# Charge and shape at the surface of a thioester domain protein

The site posed a mixed chemical problem: acidic and basic side chains lay close together, near stretches of oily helix. Any partner had to make up for the water it displaced from charged groups while also fitting nonpolar surface. The target was a thioester domain-containing protein from an uncultured Clostridium species, possibly just one domain of it, and the binder was a 91-residue miniprotein. All structures and binding outcomes here came from computer prediction, and none was measured.

Target sequence: MNLKKYRRLISLFILFSTLLNCTFSAYAAAKVTIPEEIIVRTSKEKIDSVQYENYTLSANKINAEGRTEVVYCLEIDQGYPSGETFTRDYKLNEEIDGIITNGYPNISFEDLNLSSEDEAYFATQIAIWSCLEGYDISKIKSRNAAMVNAIKTIYSKGMAEGKEVKYGNVEYISPNESIQRVVVVFEKLYPPQEG

Starting binder: MKFYKVRIFSLGRSYKRDAKRLVRVLKRKFGDEVKNAKIKEVEFEGEKFAQIDLKLSEDLVDKIAKKPGKVEIIRIGSRLYLVEIEEEEED

Computed backbone of the complex, before any changes:
Amino acid sequence: MNLKKYRRLISLFILFSTLLNCTFSAYAAAKVTIPEEIIVRTSKEKIDSVQYENYTLSANKINAEGRTEVVYCLEIDQGYPSGETFTRDYKLNEEIDGIITNGYPNISFEDLNLSSEDEAYFATQIAIWSCLEGYDISKIKSRNAAMVNAIKTIYSKGMAEGKEVKYGNVEYISPNESIQRVVVVFEKLYPPQEG
Amino acid sequence: MKFYKVRIFSLGRSYKRDAKRLVRVLKRKFGDEVKNAKIKEVEFEGEKFAQIDLKLSEDLVDKIAKKPGKVEIIRIGSRLYLVEIEEEEED
């Protein structure tokens, strides 16, 4: 075996493993203890849908059993959770933090000019997917103009440089590869203050 | 016009679907220049990962990474990728 051929791959693997181990320290800055395992379920009822080019983008509400933190889908093309146990995974996506801070739960549905918390959740979910999938936000269409405006507002503010980020996320993964990854949203603490 | 060989590695337990998502995102953002991207599975020392081979113009490389000739860890969307960039002969 020609070790020089694989020297870069060995370095890549070592560096990647080091970064994975470092992501766990970021979870200590959350306002709440971030559990190693959660049980994740999806509501059976669709909240809303919008059009993006030839696709219908729809979302159901996702919840972690026994918890009140908001949960978002990371993988639009995978199946919904239906009671699986998810395990905490690594995470370094600061772009989502900006979107979450500018959407639900930080911003009320009233301030987004929407009709319900479920609509605020939906708008935020679409903004997250737009970031992760590289959607052109101007191509999102709906008969509900307030929804389109909310999605664009959340996305534009969340992607802005220099924005203060008050919320973070922790990724969770199912052992079933057909089930989407999710994030649990948490409010950040800047260096915990000892009283 | 200057072109670069770009190799992107997706690692971890969801490496295959992360690679598929990356290619989909890149095609959406950069169009035809990346439409022929191919994903292949690679194994090294018992670990499986995905490799994506691309040939990109200098302008597109600058949007993905900062310097040719090095291996970098970059974030694209919600995932981390290892990127190797190698300068190619002028087209």

Each step was made on, and compared with, the working design, meaning the best one up to that point.

## The binder's loops

Step 1 changed serine 78 to glycine, in a binder loop where the serine had rested against target Leu132. Predicted affinity rose sharply, and this became the working design. The backbone of Gly78 formed a hydrogen bond with target Glu95, while binder Arg21 settled against Leu132. Glycine permits backbone angles that most residues resist, which may have let the loop turn more comfortably.

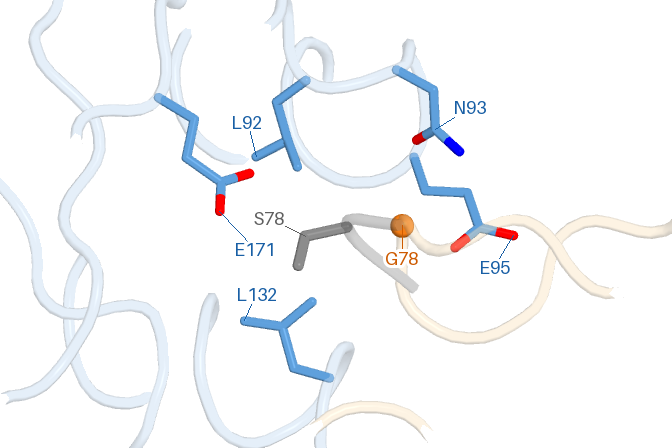
Serine 78 to glycine near target Asn93, Glu95 and Leu132, with the old side chain gray, the new one orange and target residues blue. Throughout, dashed lines are the polar contacts of just the one model drawn; the text goes by what most predictions agree on, which may be fewer bonds.

Step 2 combined leucine 11 to proline with serine 14 to tyrosine in another loop. The leucine had lain against target Phe13, and the serine had grazed target Ile173 and Arg181. The pair was predicted to be helpful and was carried forward. Pro11 had no lasting contact, whereas Tyr14 packed against Ile173 and Arg181. Binder Arg17 traded a hydrogen bond to the target's Ile179 backbone for bonds to Gln78 and the Glu177 backbone. A stiffer loop or broader packing could have been responsible.

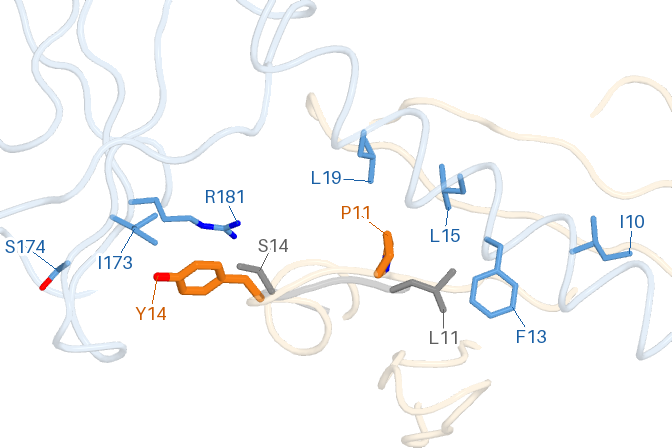
Leucine 11 to proline and serine 14 to tyrosine, with target Phe13, Ile173 and Arg181.

## The first helix and nearby charges

Step 3 changed arginine 17 to methionine and arginine 24 to proline in the binder's first helix. Arg17 had formed a salt bridge with target Glu75 alongside its hydrogen bonds, and Arg24 had paired with target Asp77 and Glu133. Computed binding went down steeply. The binder shifted, leaving Met17 against Glu75 and Pro24 against target Gly134. Lost charge pairing and a helix distorted by proline were both plausible causes.

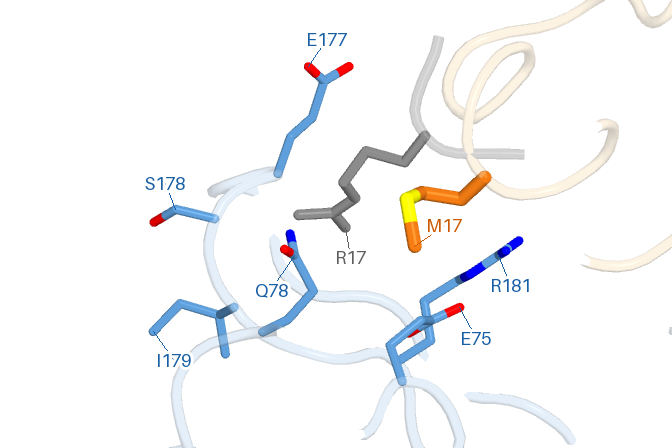
Arginine 17 to methionine, with target Glu75, Gln78 and Glu177.

In step 4, aspartate 18 to phenylalanine replaced a helix residue that had paired with target Arg181 while lying near the like-charged Glu75. The substitution was predicted to be very harmful. The complex could not be modelled with confidence, so the new contacts were unknown. A bulky, oily ring probably suited this charged patch poorly.

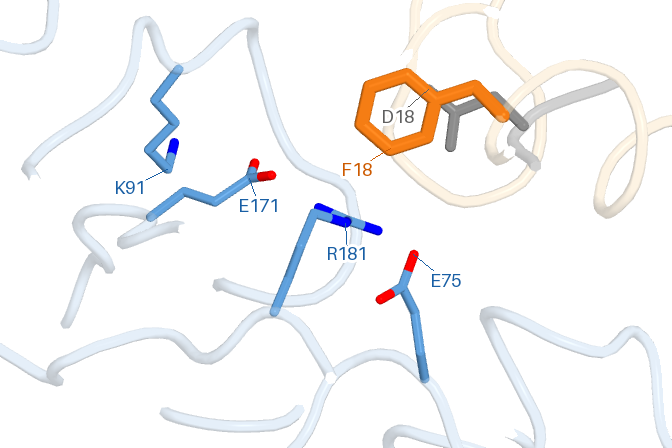
Aspartate 18 to phenylalanine, with target Glu75 and Arg181.

Step 5 reversed a charge on the binder's fifth strand, arginine 79 to aspartate. The arginine had formed a salt bridge with target Glu171, close to the positive Arg181. Predicted affinity fell. The binder moved, and its Asp79 and Asp18 both paired with target Lys91. The new pairs apparently did not make up for losing Glu171 and the earlier placement.

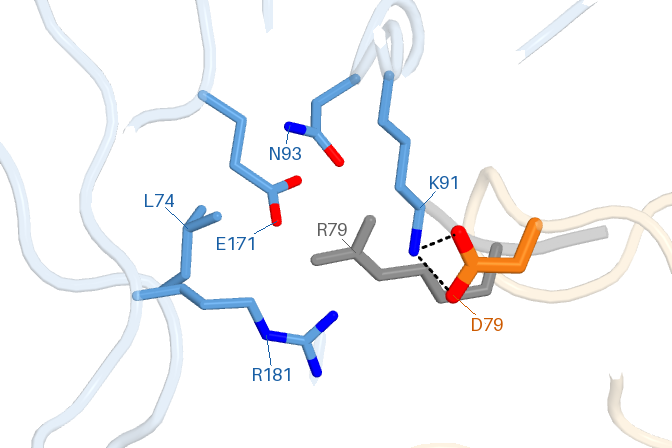
Arginine 79 to aspartate, with target Lys91, Glu171 and Arg181.

Step 6 joined arginine 17 to lysine with phenylalanine 44 to isoleucine. Arg17 had engaged target Glu75, Gln78 and Glu177, while Phe44, on the second strand, had no consistent partner. Together they were expected to reduce affinity. Lys17 held Glu75 and the Glu177 backbone but lost Gln78, and Ile44 only brushed target Ile10. Lysine offers fewer hydrogen-bond donors than arginine, a possible reason, although the isoleucine could have contributed.

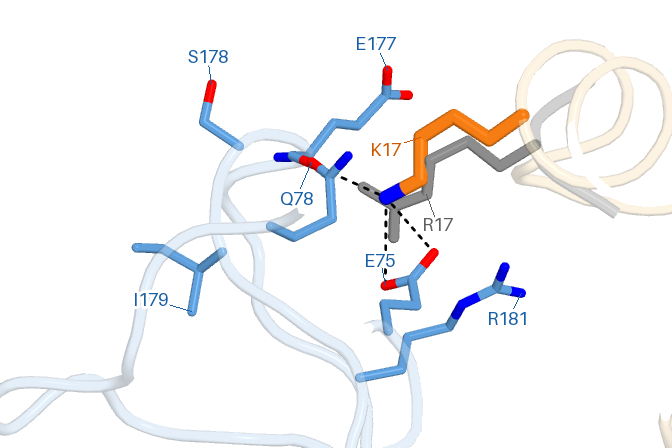
Arginine 17 to lysine, with target Glu75, Gln78 and Glu177.

## The sheet face and the helix

Step 7 changed glutamate 47 to isoleucine on the third strand, where the glutamate had made no regular contact. Computed binding stayed about level, and the working design stood. Ile47 and binder Phe49 both packed against target Phe16, but the added nonpolar contact brought no evident benefit.

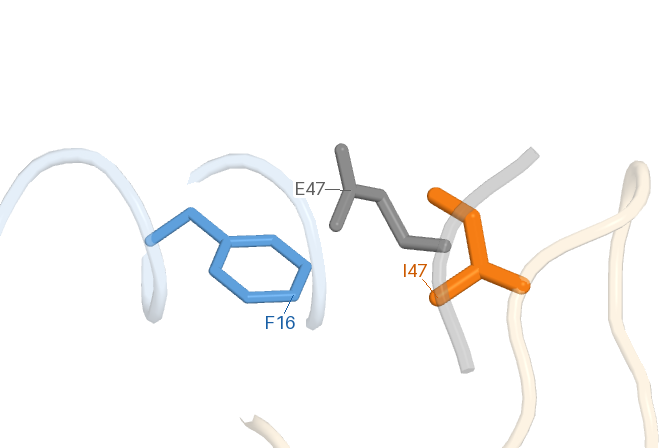
Glutamate 47 to isoleucine, with target Phe16.

Leucine 82 to isoleucine, step 8, altered a fifth-strand residue that had leaned on target Leu12. It was predicted to be harmless but was not kept. Ile82 met the same leucine, suggesting that either hydrophobic shape served.

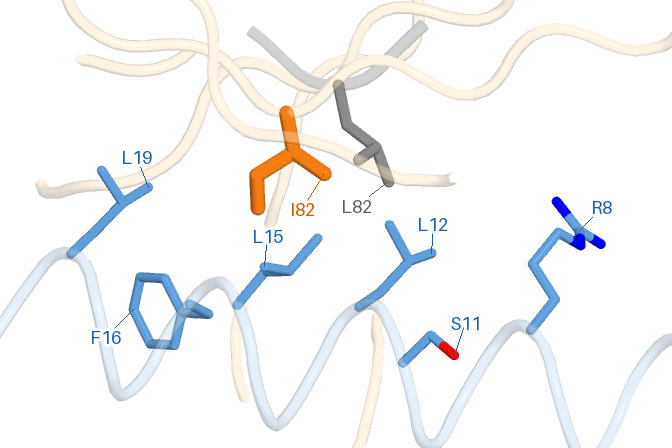
Leucine 82 to isoleucine, with target Leu12, Leu15 and Phe16.

Step 9 paired arginine 17 to lysine with arginine 28 to tyrosine. Arg17 had held target Glu75, Gln78 and Glu177. Farther along the helix, Arg28 had bound target Glu133 through both a salt bridge and a hydrogen bond to its backbone, and had lain against Tyr135. Predicted affinity dropped heavily. Lys17 again lost Gln78, and Tyr28 touched only target Gly134. The fall exceeded that of step 6, hinting that Arg28 mattered, though neither substitution was isolated.

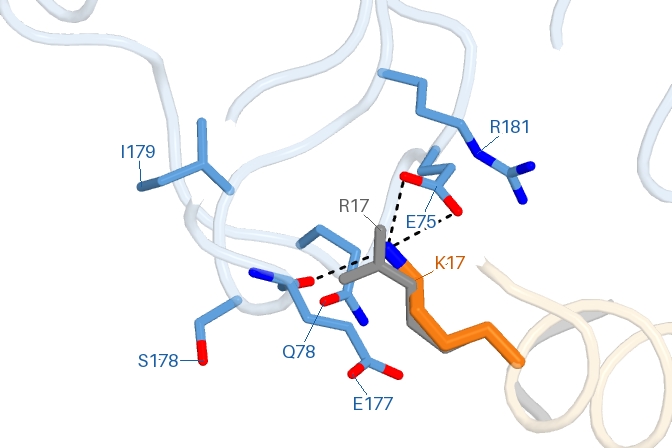
Arginine 17 to lysine, with target Glu75, Gln78 and Glu177.

Step 10 changed phenylalanine 44 to tyrosine and isoleucine 76 to arginine, two strand residues without persistent target contacts. Computed binding hardly moved, and neither was retained. Tyr44 hydrogen-bonded to target Arg8 and packed against it, Leu9 and Leu12, while Arg76 just reached target Glu95. As in step 7, extra contact with the target's N-terminal region seemed to count for little.

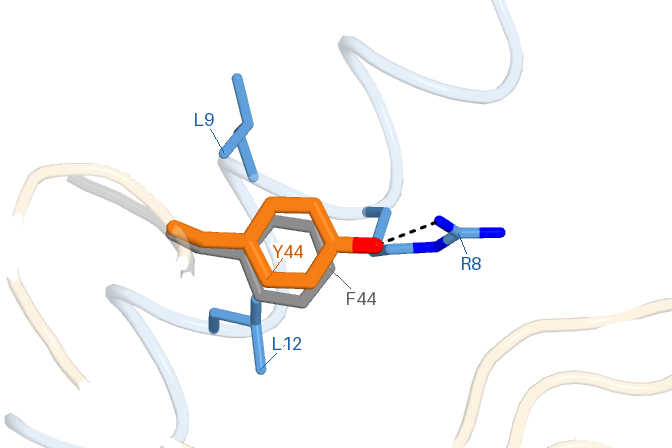
Phenylalanine 44 to tyrosine, with target Arg8, Leu9 and Leu12.

## Around target Glu133 and the N-terminal helix

Step 11 made two substitutions, arginine 21 to glutamine in the helix and glutamate 45 to serine in a loop. Arg21 had rested on target Glu133, near Arg181, and Glu45 had no stable partner. The combination was expected to reduce affinity greatly. The binder shifted, with Gln21 only skimming target Leu132, Glu133 and Arg181, and Ser45 skimming Leu9. Binder Tyr14 lost target Arg181, and Arg17 lost Gln78. The long arginine may have helped seat the helix, but the serine's share could not be separated.

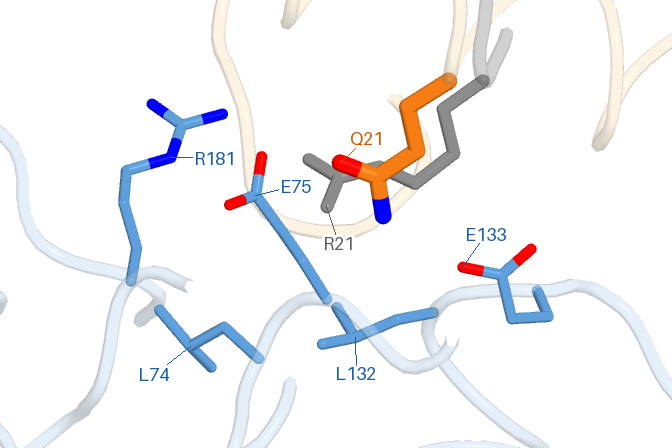
Arginine 21 to glutamine, with target Leu132, Glu133 and Arg181.

Step 12 changed arginine 28 to glutamine alone, replacing the side chain that had gripped target Glu133 and touched Tyr135. This was predicted to be harmful. Gln28 hydrogen-bonded to target Tyr52 and packed against it, Gly134 and Tyr135, but let go of Glu133. Like the tyrosine of step 9, it was neutral, which pointed to the salt bridge as the valuable feature.

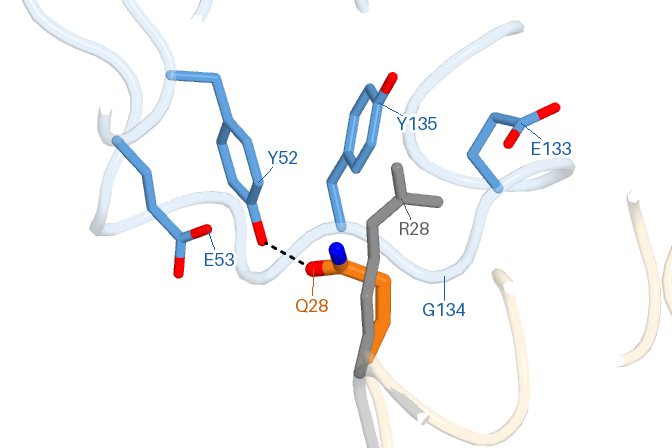
Arginine 28 to glutamine, with target Tyr52, Glu133 and Tyr135.

Step 13 combined glutamate 45 to aspartate with glutamate 84 to lysine. Glu45 had lacked a firm contact, while Glu84, on the fifth strand, had paired with target Arg8. Predicted affinity was essentially unchanged, so both were set aside. Asp45 paired with target Arg7, and Lys84 lay against target Tyr6 near the like-charged Lys5. The gain and loss may have cancelled, or neither salt bridge mattered much.

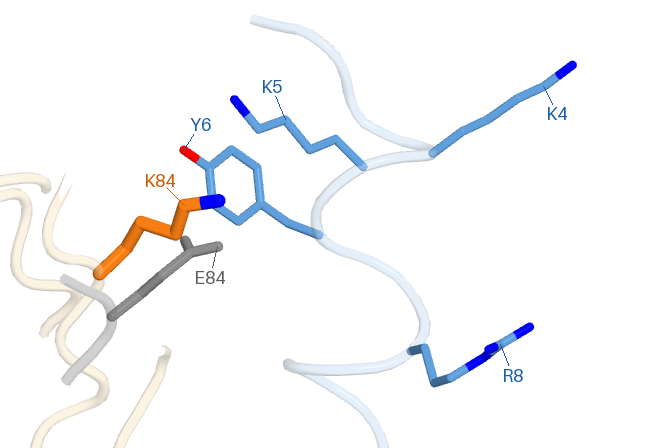
Glutamate 84 to lysine, with target Lys5, Tyr6 and Arg8.

## The loop facing target Leu132

In step 14, glycine 78 to asparagine put a side chain where the glycine had lightly touched target Asn93 and Leu132. It was predicted to be harmless, with no gain, and glycine stayed. Asn78 packed against both residues, and binder Arg75 paired with target Glu95. Small size alone therefore seemed not to explain step 1. Asparagine also tolerates unusual turn geometry, so backbone shape was a likelier reason.

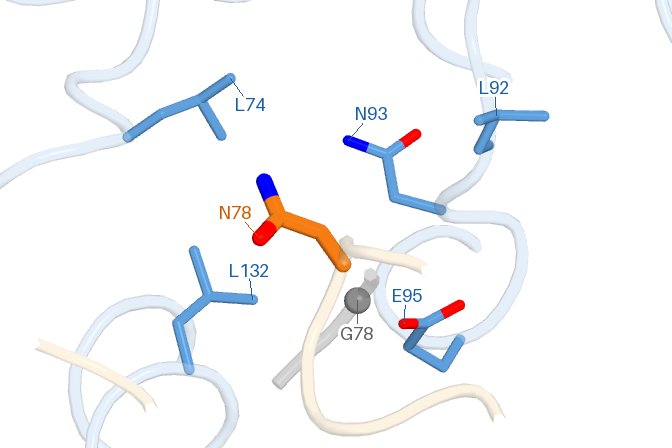
Glycine 78 to asparagine, with target Asn93, Glu95 and Leu132.

Step 15 changed the neighboring glycine 77 to alanine, where contact with target Cys131 and Leu132 had been faint. Computed binding went up, and the substitution entered the working design. Ala77 packed against Leu132, as did binder Arg21, which also hydrogen-bonded to that residue's backbone and no longer sat near target Arg181. The methyl group probably filled a small nonpolar gap and may have steadied the loop.

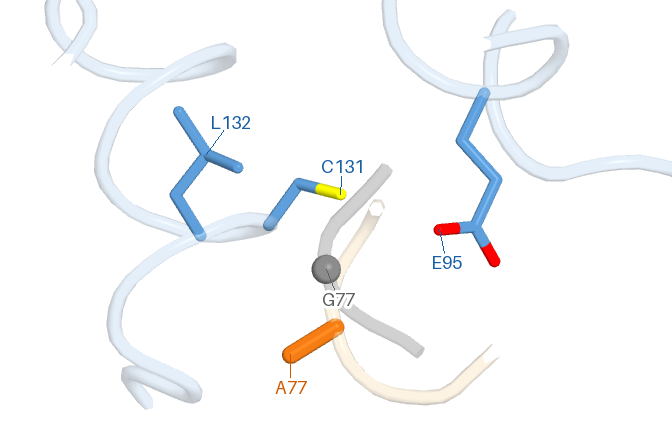
Glycine 77 to alanine, with target Cys131 and Leu132.

## The first strand and its loop

Step 16 joined phenylalanine 9 to methionine with glutamate 45 to aspartate. In the working design, Phe9 lay against target Met1 and Leu3, and Glu45 paired with target Arg7. The predicted effect was neutral, and neither was adopted. Met9 kept only Met1, while Asp45 preserved the salt bridge. Retaining the same broad chemistry appeared sufficient.

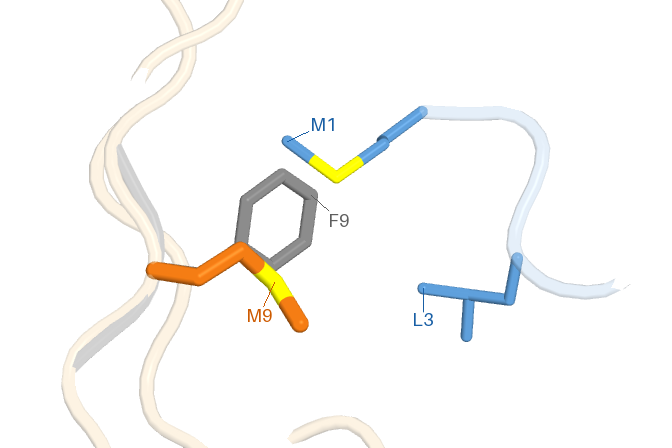
Phenylalanine 9 to methionine, with target Met1 and Leu3.

Step 17, tyrosine 14 to serine, removed the ring that had covered target Ile173 and Arg181. Predicted affinity held roughly steady, and tyrosine remained. Ser14 hydrogen-bonded to Arg181, perhaps compensating for the lost packing, while binder Arg17 lost its bond to target Gln78. The ring thus looked dispensable, and Pro11 may have supplied the gain in step 2, although it was never tried alone.

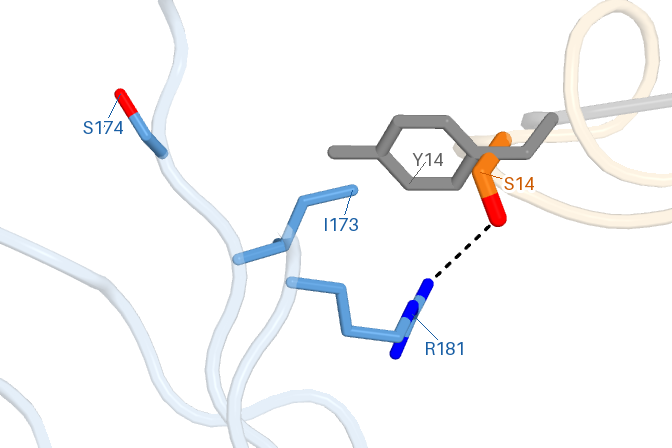
Tyrosine 14 to serine, with target Ile173, Ser174 and Arg181.

Step 18 changed tyrosine 14 to glutamine, again replacing the ring beside target Ile173 and Arg181. Computed binding went down. Gln14 packed against the same residues, but binder Arg17 lost its hydrogen bonds to target Gln78 and the Glu177 backbone, gaining one to Ser174. Serine had also cost the Gln78 bond, so the contacts did not clearly explain the difference.

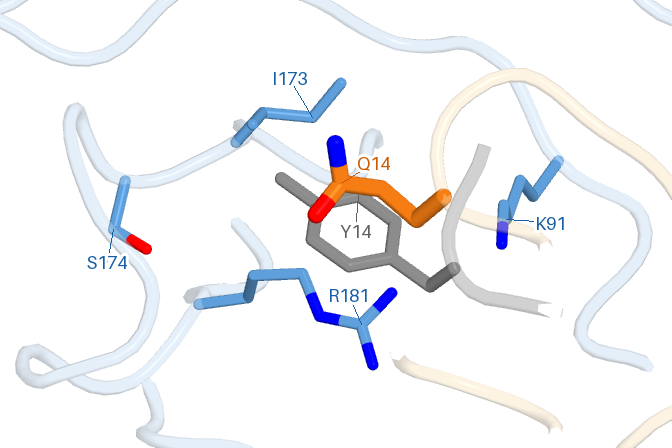
Tyrosine 14 to glutamine, with target Ile173, Ser174 and Arg181.

## What the target favored

The best design was that of step 15, carrying Pro11, Tyr14, Ala77 and Gly78. Its interface was modelled with confidence, and its predicted binding was far better than that of the starting binder.

Final binder: MKFYKVRIFSPGRYYKRDAKRLVRVLKRKFGDEVKNAKIKEVEFEGEKFAQIDLKLSEDLVDKIAKKPGKVEIIRIAGRLYLVEIEEEEED

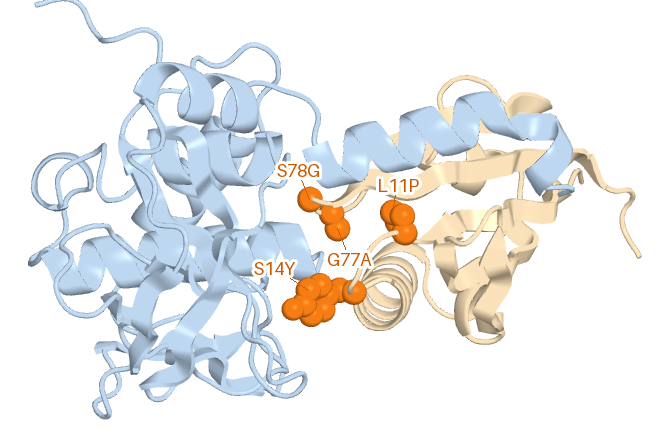
The whole final complex, with the target pale blue, the binder pale orange and side chains that differ from the start as orange spheres.

The predictions favored a binder helix presenting arginines to the target's acidic and polar surface: Arg17 at Glu75 and Gln78, Arg21 at Leu132, Arg24 at Asp77 and Glu133, and Arg28 at Glu133. Of these, only Arg28 was changed alone. Binder Asp18, facing target Arg181, and Arg79, facing target Glu171, completed the charge pattern.

Beside target Leu132, the predictions favored a small nonpolar alanine at binder position 77 and a turn-friendly glycine or asparagine at 78. In the other loop, Pro11 did well with either tyrosine or serine at 14. The binder's sheet met the target's N-terminal helices with hydrophobic residues such as Phe9, Phe49 and Leu82, but contacts there varied between models, and adding more brought no predicted gain.

The changes to avoid, by these predictions, were replacing the helix arginines, putting proline within that helix, a bulky ring at 18, a negative charge at 79 and glutamine at 14.